Researcher: The target is a PAS domain-containing protein from Alphaproteobacteria, and its site mixes charged arginines with hydrophobic side chains and polar backbone. A binder has to cover the greasy parts without stranding the polar ones away from water.

The target sequence is: METYSSLNAAGKFEALLAYWLRLKEEEGGVPRRSNLNPVAIRDLLPFVFLMERRAPDDLLVRLSGTALDAISPMPMTGANYLDLCPDETRDMVADMVTTVLMTPCGHRFKREATFQNGKSHEITTLSLPMTSEQGECRYIVGVSASKTDLMPANIQPGRYVAVKVLQSEFVDLGYGLPDAAK

The starting minibinder, of 73 residues, is: MIRIRLEAEDISARFLASDADEARDFLEKILDAFDEDPITEVAVADGDDPRLKDDEDIDAEEARREIERVLDR

A model of the two together, with the target as the first chain:
């Protein structure tokens, strides 16, 4: 049996997606952020994040597992996630988040991130929408996995210097997918 | 905003709550999972001044009392 930290991205994604779908069934729609129960996802929690979109260009990180902080330029909680992105990808990331929240749909995003120390990490993220108490879809819960976690070293690497998109696909959560004009 | 850092053996998280009610809700849910497990670190702070406790083990009940003391609830 593989350790939790050595599970590939599929295992983490399946667990979060299954949990999200259970909440959807219980609530009859996109789940509310307040119903996110850390106990139910405690094994995923080191790899989980929660963002609140306060504005199209303001993606406040509300929850971050410390394994994610280790593969990020800085600790994520409290930061605007767009400020962590290289300038050339900032608008793309903001558009991806808008698509997730407005369709709504899931998103699986694989990229190679290169850091100041010259090391590169392949990171895959699953992002899923959640609502406020008033039903506004403005939260993202997600999980990230790095393929290079299998060679554990300190990966608190300084600033990003490049991001190369490898794969980006939206996930139908029962509401369809975005049109091709996105 | 209330910053919460919580660590146990295989679980760690940082959470930013918008008010004391949200902070309590998060903490009560996660501390229920650690009812019998040692918690190795708790830090709760308002704003940008997080405090880190020593890395001594504390049980979930002690962690709950410390957190309520900081939250004034």
């Amino acid at each position: 049996m593989e350790t939790y930290s050595s599970l590939n991205a599929a295992g983490k994604f399946e667990a979060l997606l299954a949990y999200w779908l259970r909440l959807k069934e219980e609530e009859g729609g996109v789940p509310r952020r307040s119903n996110l129960n850390p106990v139910a996802i405690r094994d995923l929690l080191p790899f989980v994040f929660l963002m609140e979109r306060r504005a199209p260009d303001d993606l406040l990180v509300r929850l971050s597992g410390t394994a994610l902080d280790a593969i990020s330029p800085m600790p994520m909680t409290g930061a605007n996630y767009l400020d962590l992105c290289p300038d050339e990808t900032r608008d793309m990331v903001a558009d991806m988040v808008t698509t997730v929240l407005m369709t709504p749909c899931g998103h699986r995003f694989k990229r190679e991130a290169t850091f100041q120390n010259g090391k590169s990490h392949e990171i895959t993220t699953l992002s899923l929408p959640m609502t406020s108490e008033q039903g506004e879809c403005r939260y993202i819960v997600g999980v990230s996995a790095s393929k290079t976690d299998l060679m554990p070293a300190n990966i608190q690497p300084g600033r990003y210097v490049a991001v190369k998109v490898l794969q980006s696909e939206f996930v139908d959560l029962g509401y369809g997918l975005p049109d091709a004009a996105k | 905003m209330i910053r919460i850092r919580l660590e146990a053996e295989d679980i760690s998280a940082r959470f930013l709550a918008s008010d004391a009610d949200e902070a309590r809700d998060f903490l009560e849910k996660i501390l229920d999972a650690f009812d019998e497990d040692p918690i190795t670190e708790v830090a709760v702070a308002d704003g940008d001044d997080p405090r880190l406790k020593d890395d001594e083990d504390i049980d979930a009940e002690e962690a709950r009392r410390e957190i309520e003391r900081v939250l004034d609830r």

Modeller: Every verdict on binding here comes from a prediction of the interface, so structures and outcomes are computed rather than measured. The starting binder has no reliable placement on the target. Each candidate is compared with the working design, the best one so far.

Researcher: What comes of L16→H in the binder's second strand, with I30→Y in its first helix?

Modeller: It ranks worse and is dropped. Two aliphatic side chains become more polar rings, but neither version docks convincingly, so no contacts explain the loss.

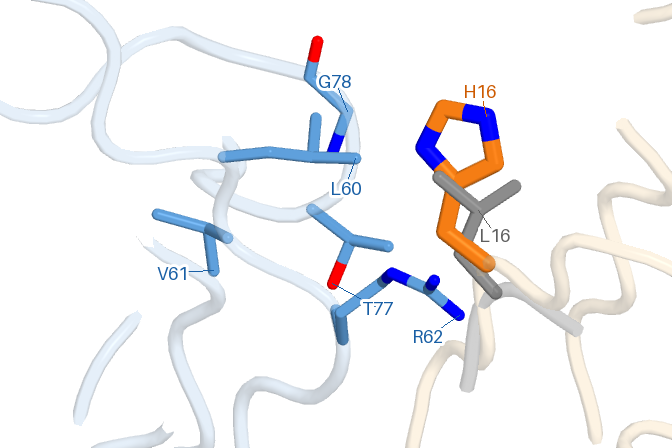
Binder L16→H near target L60, R62 and T77, with the old side chain gray, the new one orange and target residues blue. Only one of the repeated predictions is pictured each time, with dashes for its possible hydrogen bonds; the text follows the consensus of the predictions, so the two can differ.

Researcher: And I11→L in a loop, with E22→K in the first helix?

Modeller: This also ranks worse, so the starting design stays. One substitution reshapes a hydrophobic side chain and the other reverses a charge, but the placement remains too uncertain to interpret.

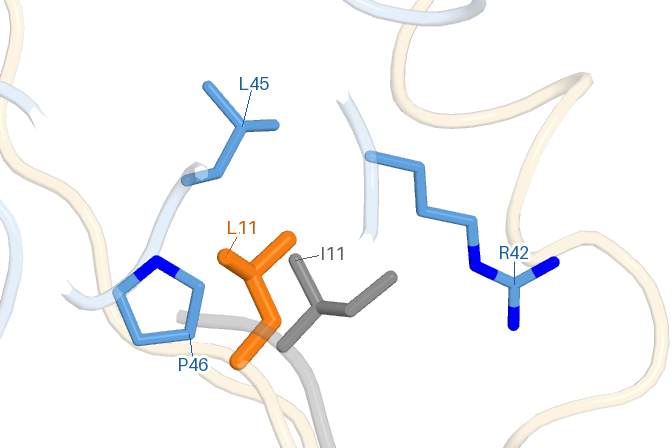
Binder I11→L beside target R42, L45 and P46.

Researcher: What about S12→G and R14→S, both in the second strand?

Modeller: The pair is expected to enhance affinity and becomes the working design. A definite binding mode appears: binder G12 and S14 form backbone-to-backbone hydrogen bonds with target T66 and S64, respectively, as paired strands do. Their backbones also bond to the side chains of target T66 and T77. Smaller side chains plausibly let the strand come close enough to pair.

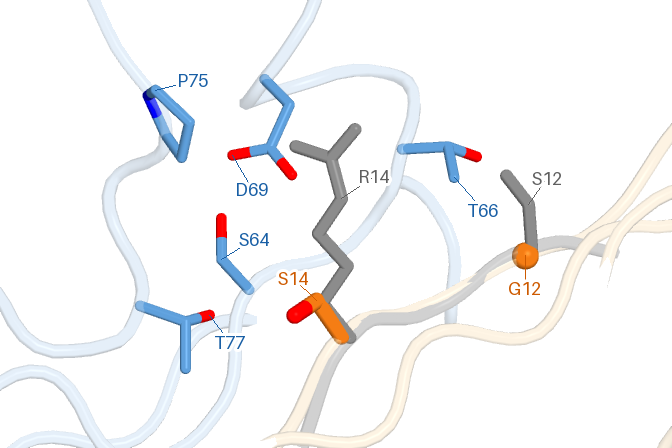
Binder S12→G and R14→S with target S64, T66 and T77.

Researcher: How do E22→V and A33→W fare in the first helix?

Modeller: They rank far worse and are discarded. Binder E22 has salt bridges to target R33 and R62, while binder A33 nestles against target P38, V39 and R42. With the substitutions, the docking becomes uncertain. Lost charge pairing or the bulky indole could be responsible.

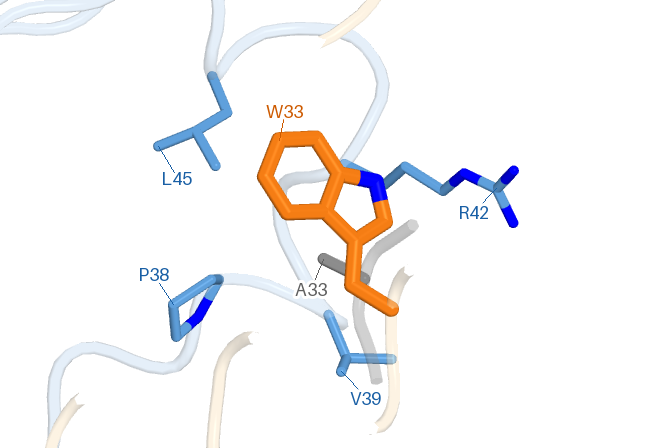
Binder A33→W among target P38, V39, R42 and L45.

Researcher: What of L16→Q in the second strand, with D35→Y in a loop?

Modeller: That is expected to reduce affinity, and it is not kept. Glutamine preserves the backbone bonds to target R62 but loses leucine's packing against target L60 and R62. Binder position 35 has no lasting contact either way, so the lost packing is the likelier cause.

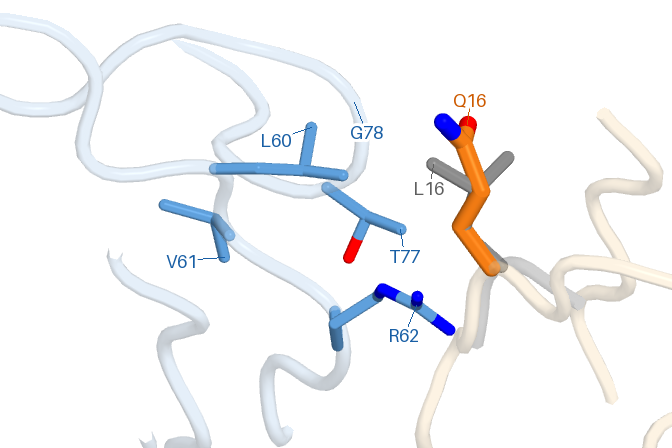
Binder L16→Q near target L60, V61 and R62.

Researcher: Suppose we take S18→N in a loop and I30→L in the first helix.

Modeller: The ranking hardly moves, and the working design stands. Asparagine hydrogen-bonds to target R62 as serine does. Leucine keeps isoleucine's contact with target P38 but not L45, and binder E22 loses its bridge to target R62. These losses seem tolerable.

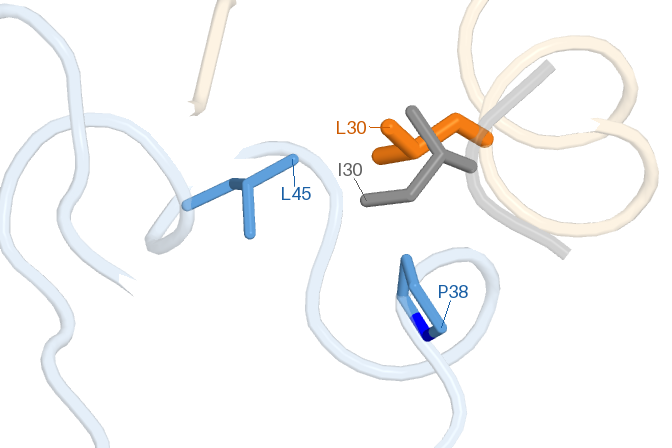
Binder I30→L beside target P38 and L45.

Researcher: What does G12→S do alone, restoring the second strand's original serine?

Modeller: It ranks worse, so glycine stays. Serine retains the backbone pairing with target T66 and both bonds to and rests against that residue. Binder M1 gains contact with target L60, but binder E7 loses target T66 and binder S18 loses target R62. Even a small side chain here may shift the fit. This candidate still docks and differs from the start only by R14→S, so that substitution suffices for a defined placement.

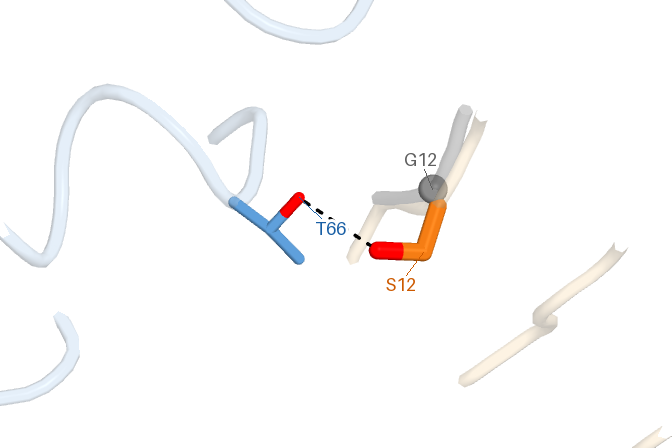
Binder G12→S next to target T66.

Researcher: And L16→S in the second strand, with F34→N in the first helix?

Modeller: Affinity is expected to fall, so both are left behind. Binder L16 lies against target L60 and R62, whereas binder F34 only grazes target R42. The new candidate has no dependable placement. Serine probably cannot replace leucine's packing, and losing phenylalanine might disturb the binder's own fold.

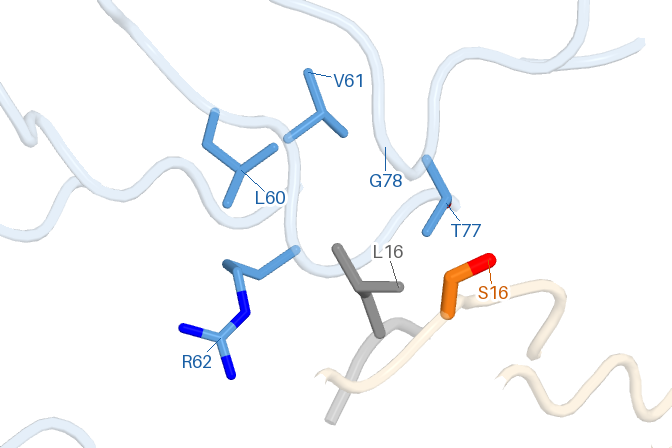
Binder L16→S, laid onto the earlier design's pose, near target L60 and R62.

Researcher: What happens with F15→Y in the second strand?

Modeller: It ranks about level and is not adopted. Both rings sit against target L63, and tyrosine adds a hydrogen bond to target R33. That bond may only repay the cost of taking the hydroxyl out of water.

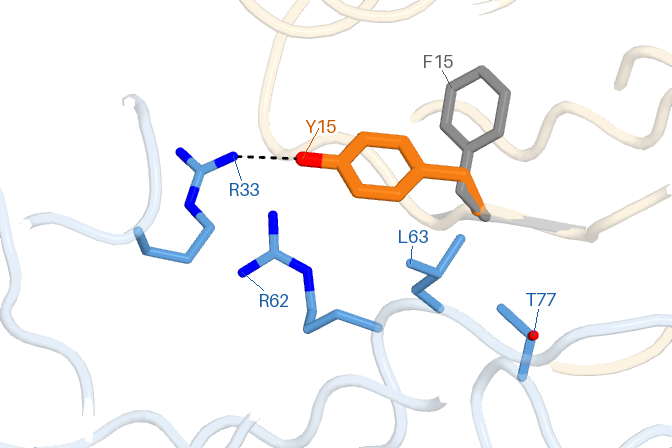
Binder F15→Y with target R33, R62 and L63.

Researcher: How about A33→Y in the first helix?

Modeller: Predicted affinity is essentially unchanged, and alanine stays. Tyrosine keeps the backbone bond to target R42 and adds a bond to that residue's backbone, but trades target P38 and V39 for L45. Elsewhere, binder D10 gains a bond to target T66, while binder I11 and S18 lose target R42 and R62, respectively. A large ring can fit, with gains and losses apparently cancelling.

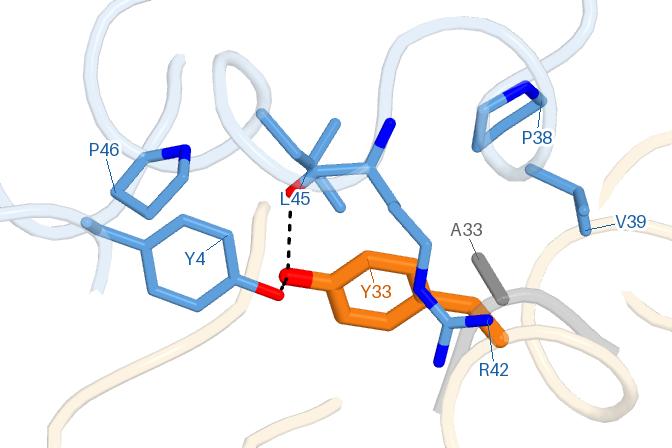
Binder A33→Y among target P38, V39, R42 and L45.

Researcher: What does the loop substitution S18→D give?

Modeller: It ranks better and is carried forward. A hydrogen bond to target R62 becomes a salt bridge, although binder E22 gives up its own bridge to that arginine. Since the similarly shaped but neutral asparagine brings no gain in its paired candidate, the negative charge probably makes the difference.

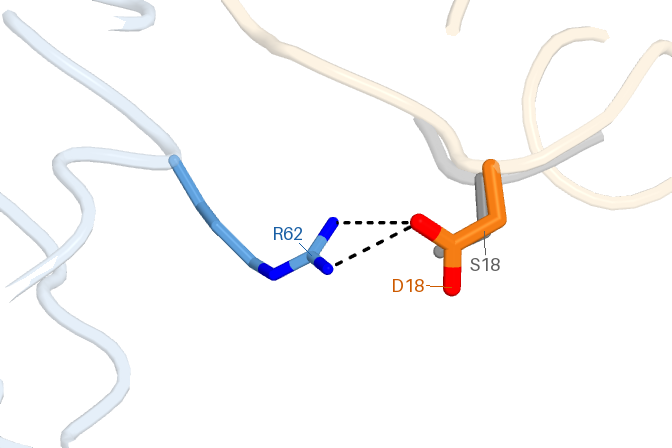
Binder S18→D beside target R62.

Researcher: And S14→E with F15→I, neighbours in the second strand?

Modeller: They rank about the same as the working design, which stays. Glutamate keeps the backbone pairing with target S64 and still touches target T77, but loses serine's hydrogen bonds to it. Isoleucine covers target L63 as phenylalanine does. New packing of binder R5 on target T66, and binder A33 on target R42, may compensate.

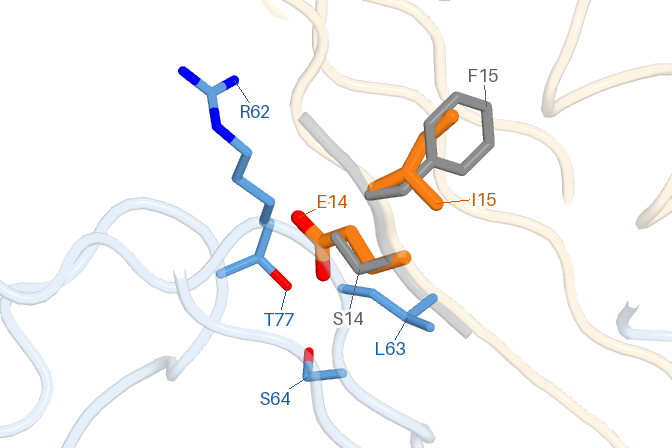
Binder S14→E and F15→I with target L63, S64 and T77.

Researcher: What about S14→N in that strand, with A33→L in the first helix?

Modeller: This candidate ranks worse and is set aside. Asparagine loses serine's side-chain bond to target T77, though binder R3 gains one to that residue's backbone. Leucine keeps alanine's contacts and adds packing on target R42. The contacts don't readily explain the decline, given that glutamate and tyrosine are tolerated at these respective positions.

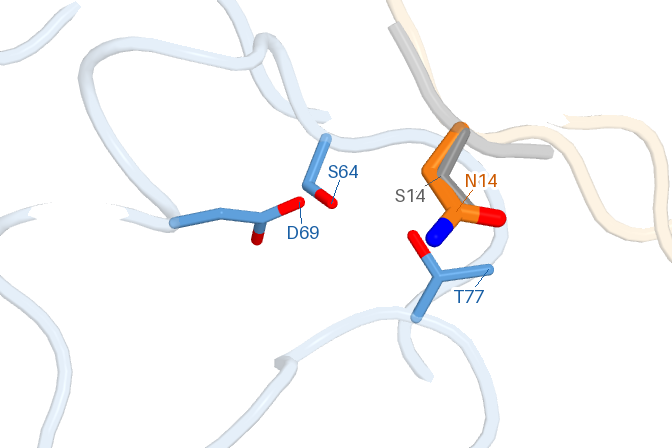
Binder S14→N near target S64, D69 and T77.

Researcher: How does M1→V at the binder's amino terminus do with A13→K in the second strand?

Modeller: It is expected to reduce affinity sharply, and neither is kept. Binder M1 only brushes target R54, L60 and R62, while binder A13 sits against target L45. With both changed, no clear docking remains. A long, charged lysine facing leucine beside the paired backbones is the likelier problem, though it isn't tested alone.

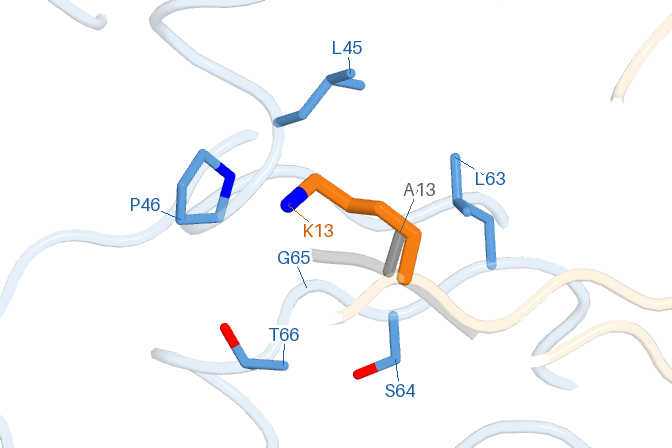
Binder A13→K among target L45, P46, L63 and G65.

Researcher: What follows from D18→E in the loop and D32→F in the first helix?

Modeller: They rank worse, so both aspartates stay. Glutamate still bridges to target R62 but comes near the like charge of target E52. Phenylalanine turns a glancing contact with target V39 into packing, while binder A33 loses target P38. Repulsion or that lost contact may outweigh the gains, which include binder E22 bridging to target R62 and binder R3 bonding to target T77.

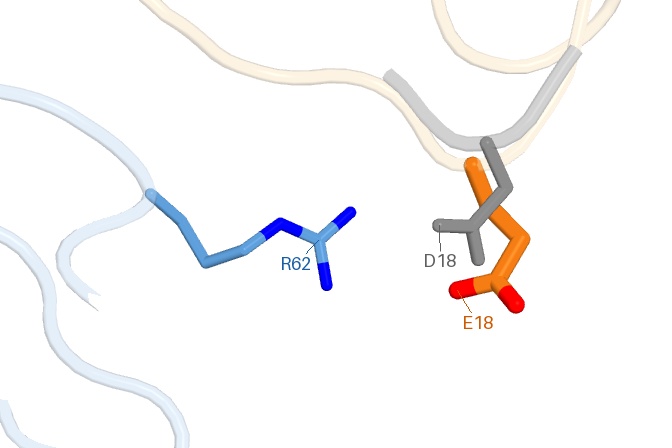
Binder D18→E beside target R62.

Researcher: How does the strand substitution F15→Y fare now that the binder carries D18?

Modeller: Again there is no appreciable change in rank, and phenylalanine stays. Tyrosine keeps target L63, bonds to target R33 and leans on target R62, but binder L16 loses its packing against R62. That looks like an even exchange.

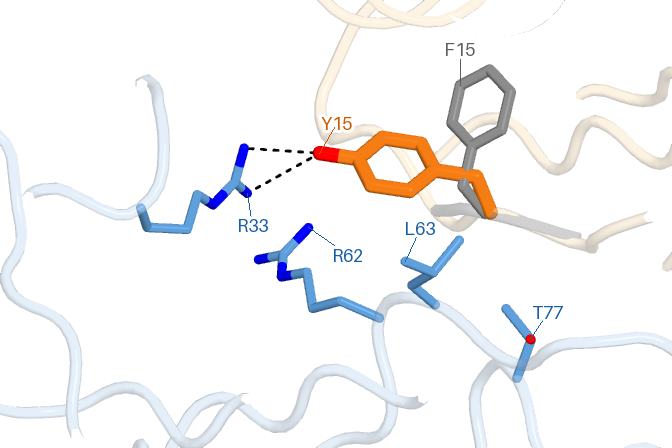
Binder F15→Y near target R33, R62 and L63.

Researcher: And F15→Y together with P50→S, in the binder's fourth strand?

Modeller: This ranks far better and becomes the working design. Tyrosine makes the same exchange as before, and binder R3 gains a hydrogen bond to the backbone of target T77. Only P50→S separates this from the previous candidate, so it matters, at least alongside tyrosine. Yet neither proline nor serine there holds a target contact, and the R3 bond also occurs in losing candidates, so contacts don't explain the size of the gain. Serine restores a backbone NH and may help the binder's own sheet settle.

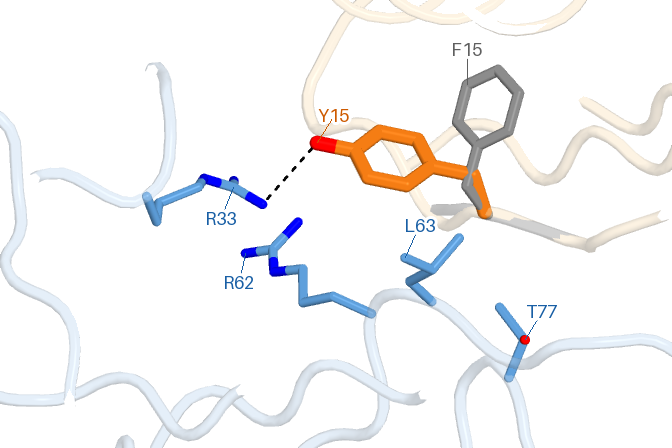
Binder F15→Y with target R33, R62, L63 and T77.

Researcher: What about M1→E at the terminus, with Y15→S in the second strand?

Modeller: A large drop in affinity is expected, and the pair is rejected. The binder no longer finds a reliable placement. Serine lacks the ring that covers target R62 and L63 and is probably too short to reach target R33. That seems more important than methionine's faint contacts, though the added charge could contribute.

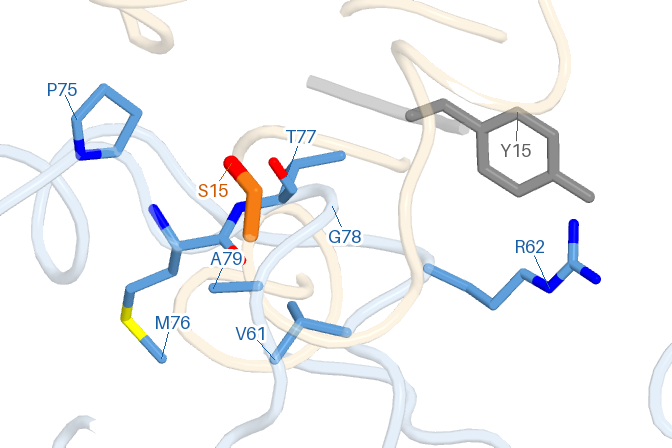
Binder Y15→S, laid onto the earlier design's pose, near target V61, R62 and T77.

Researcher: Which design is best overall?

Modeller: The one carrying S12→G, R14→S, F15→Y, S18→D and P50→S. It ranks far better than the start and has a confidently predicted interface.

Its sequence is: MIRIRLEAEDIGASYLADDADEARDFLEKILDAFDEDPITEVAVADGDDSRLKDDEDIDAEEARREIERVLDR

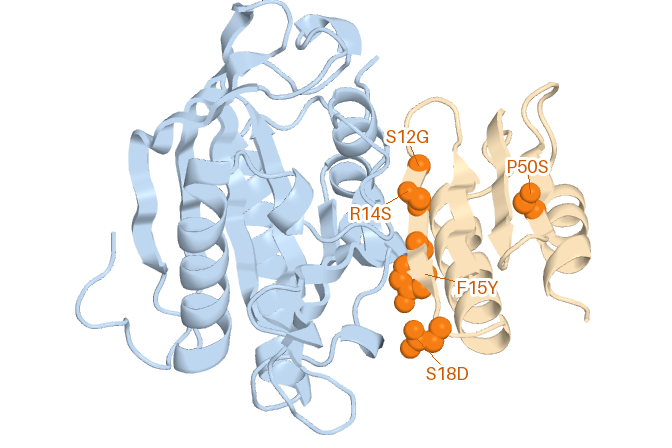
The final complex, with the target pale blue, the binder pale orange and side chains that differ from the start as orange spheres.

Researcher: So what does this target want from a binder?

Modeller: The predictions favor a strand whose positions 12, 14 and 16 pair with the backbone of target T66, S64 and R62. Along that binder strand they favor glycine at 12, alanine at 13, serine over arginine at 14, a sizeable hydrophobic or aromatic group at 15 for target L63, and leucine at 16 for target L60.

Around it, opposite charges meet: binder D18, E22 and D37 face target R62, R33 and R42, and binder R5 faces target D69. The binder's helix adds nonpolar F26, I30 and A33 against target L63, L45, P38 and V39. Outside the contacts, serine is favored over proline at binder position 50, at least with Y15.

The warnings are less certain because they come from paired substitutions. On the binder, the predictions argue against lysine at 13, a small polar residue at 15, polar replacements at 16, a longer acid at 18 and removing the acid at 22.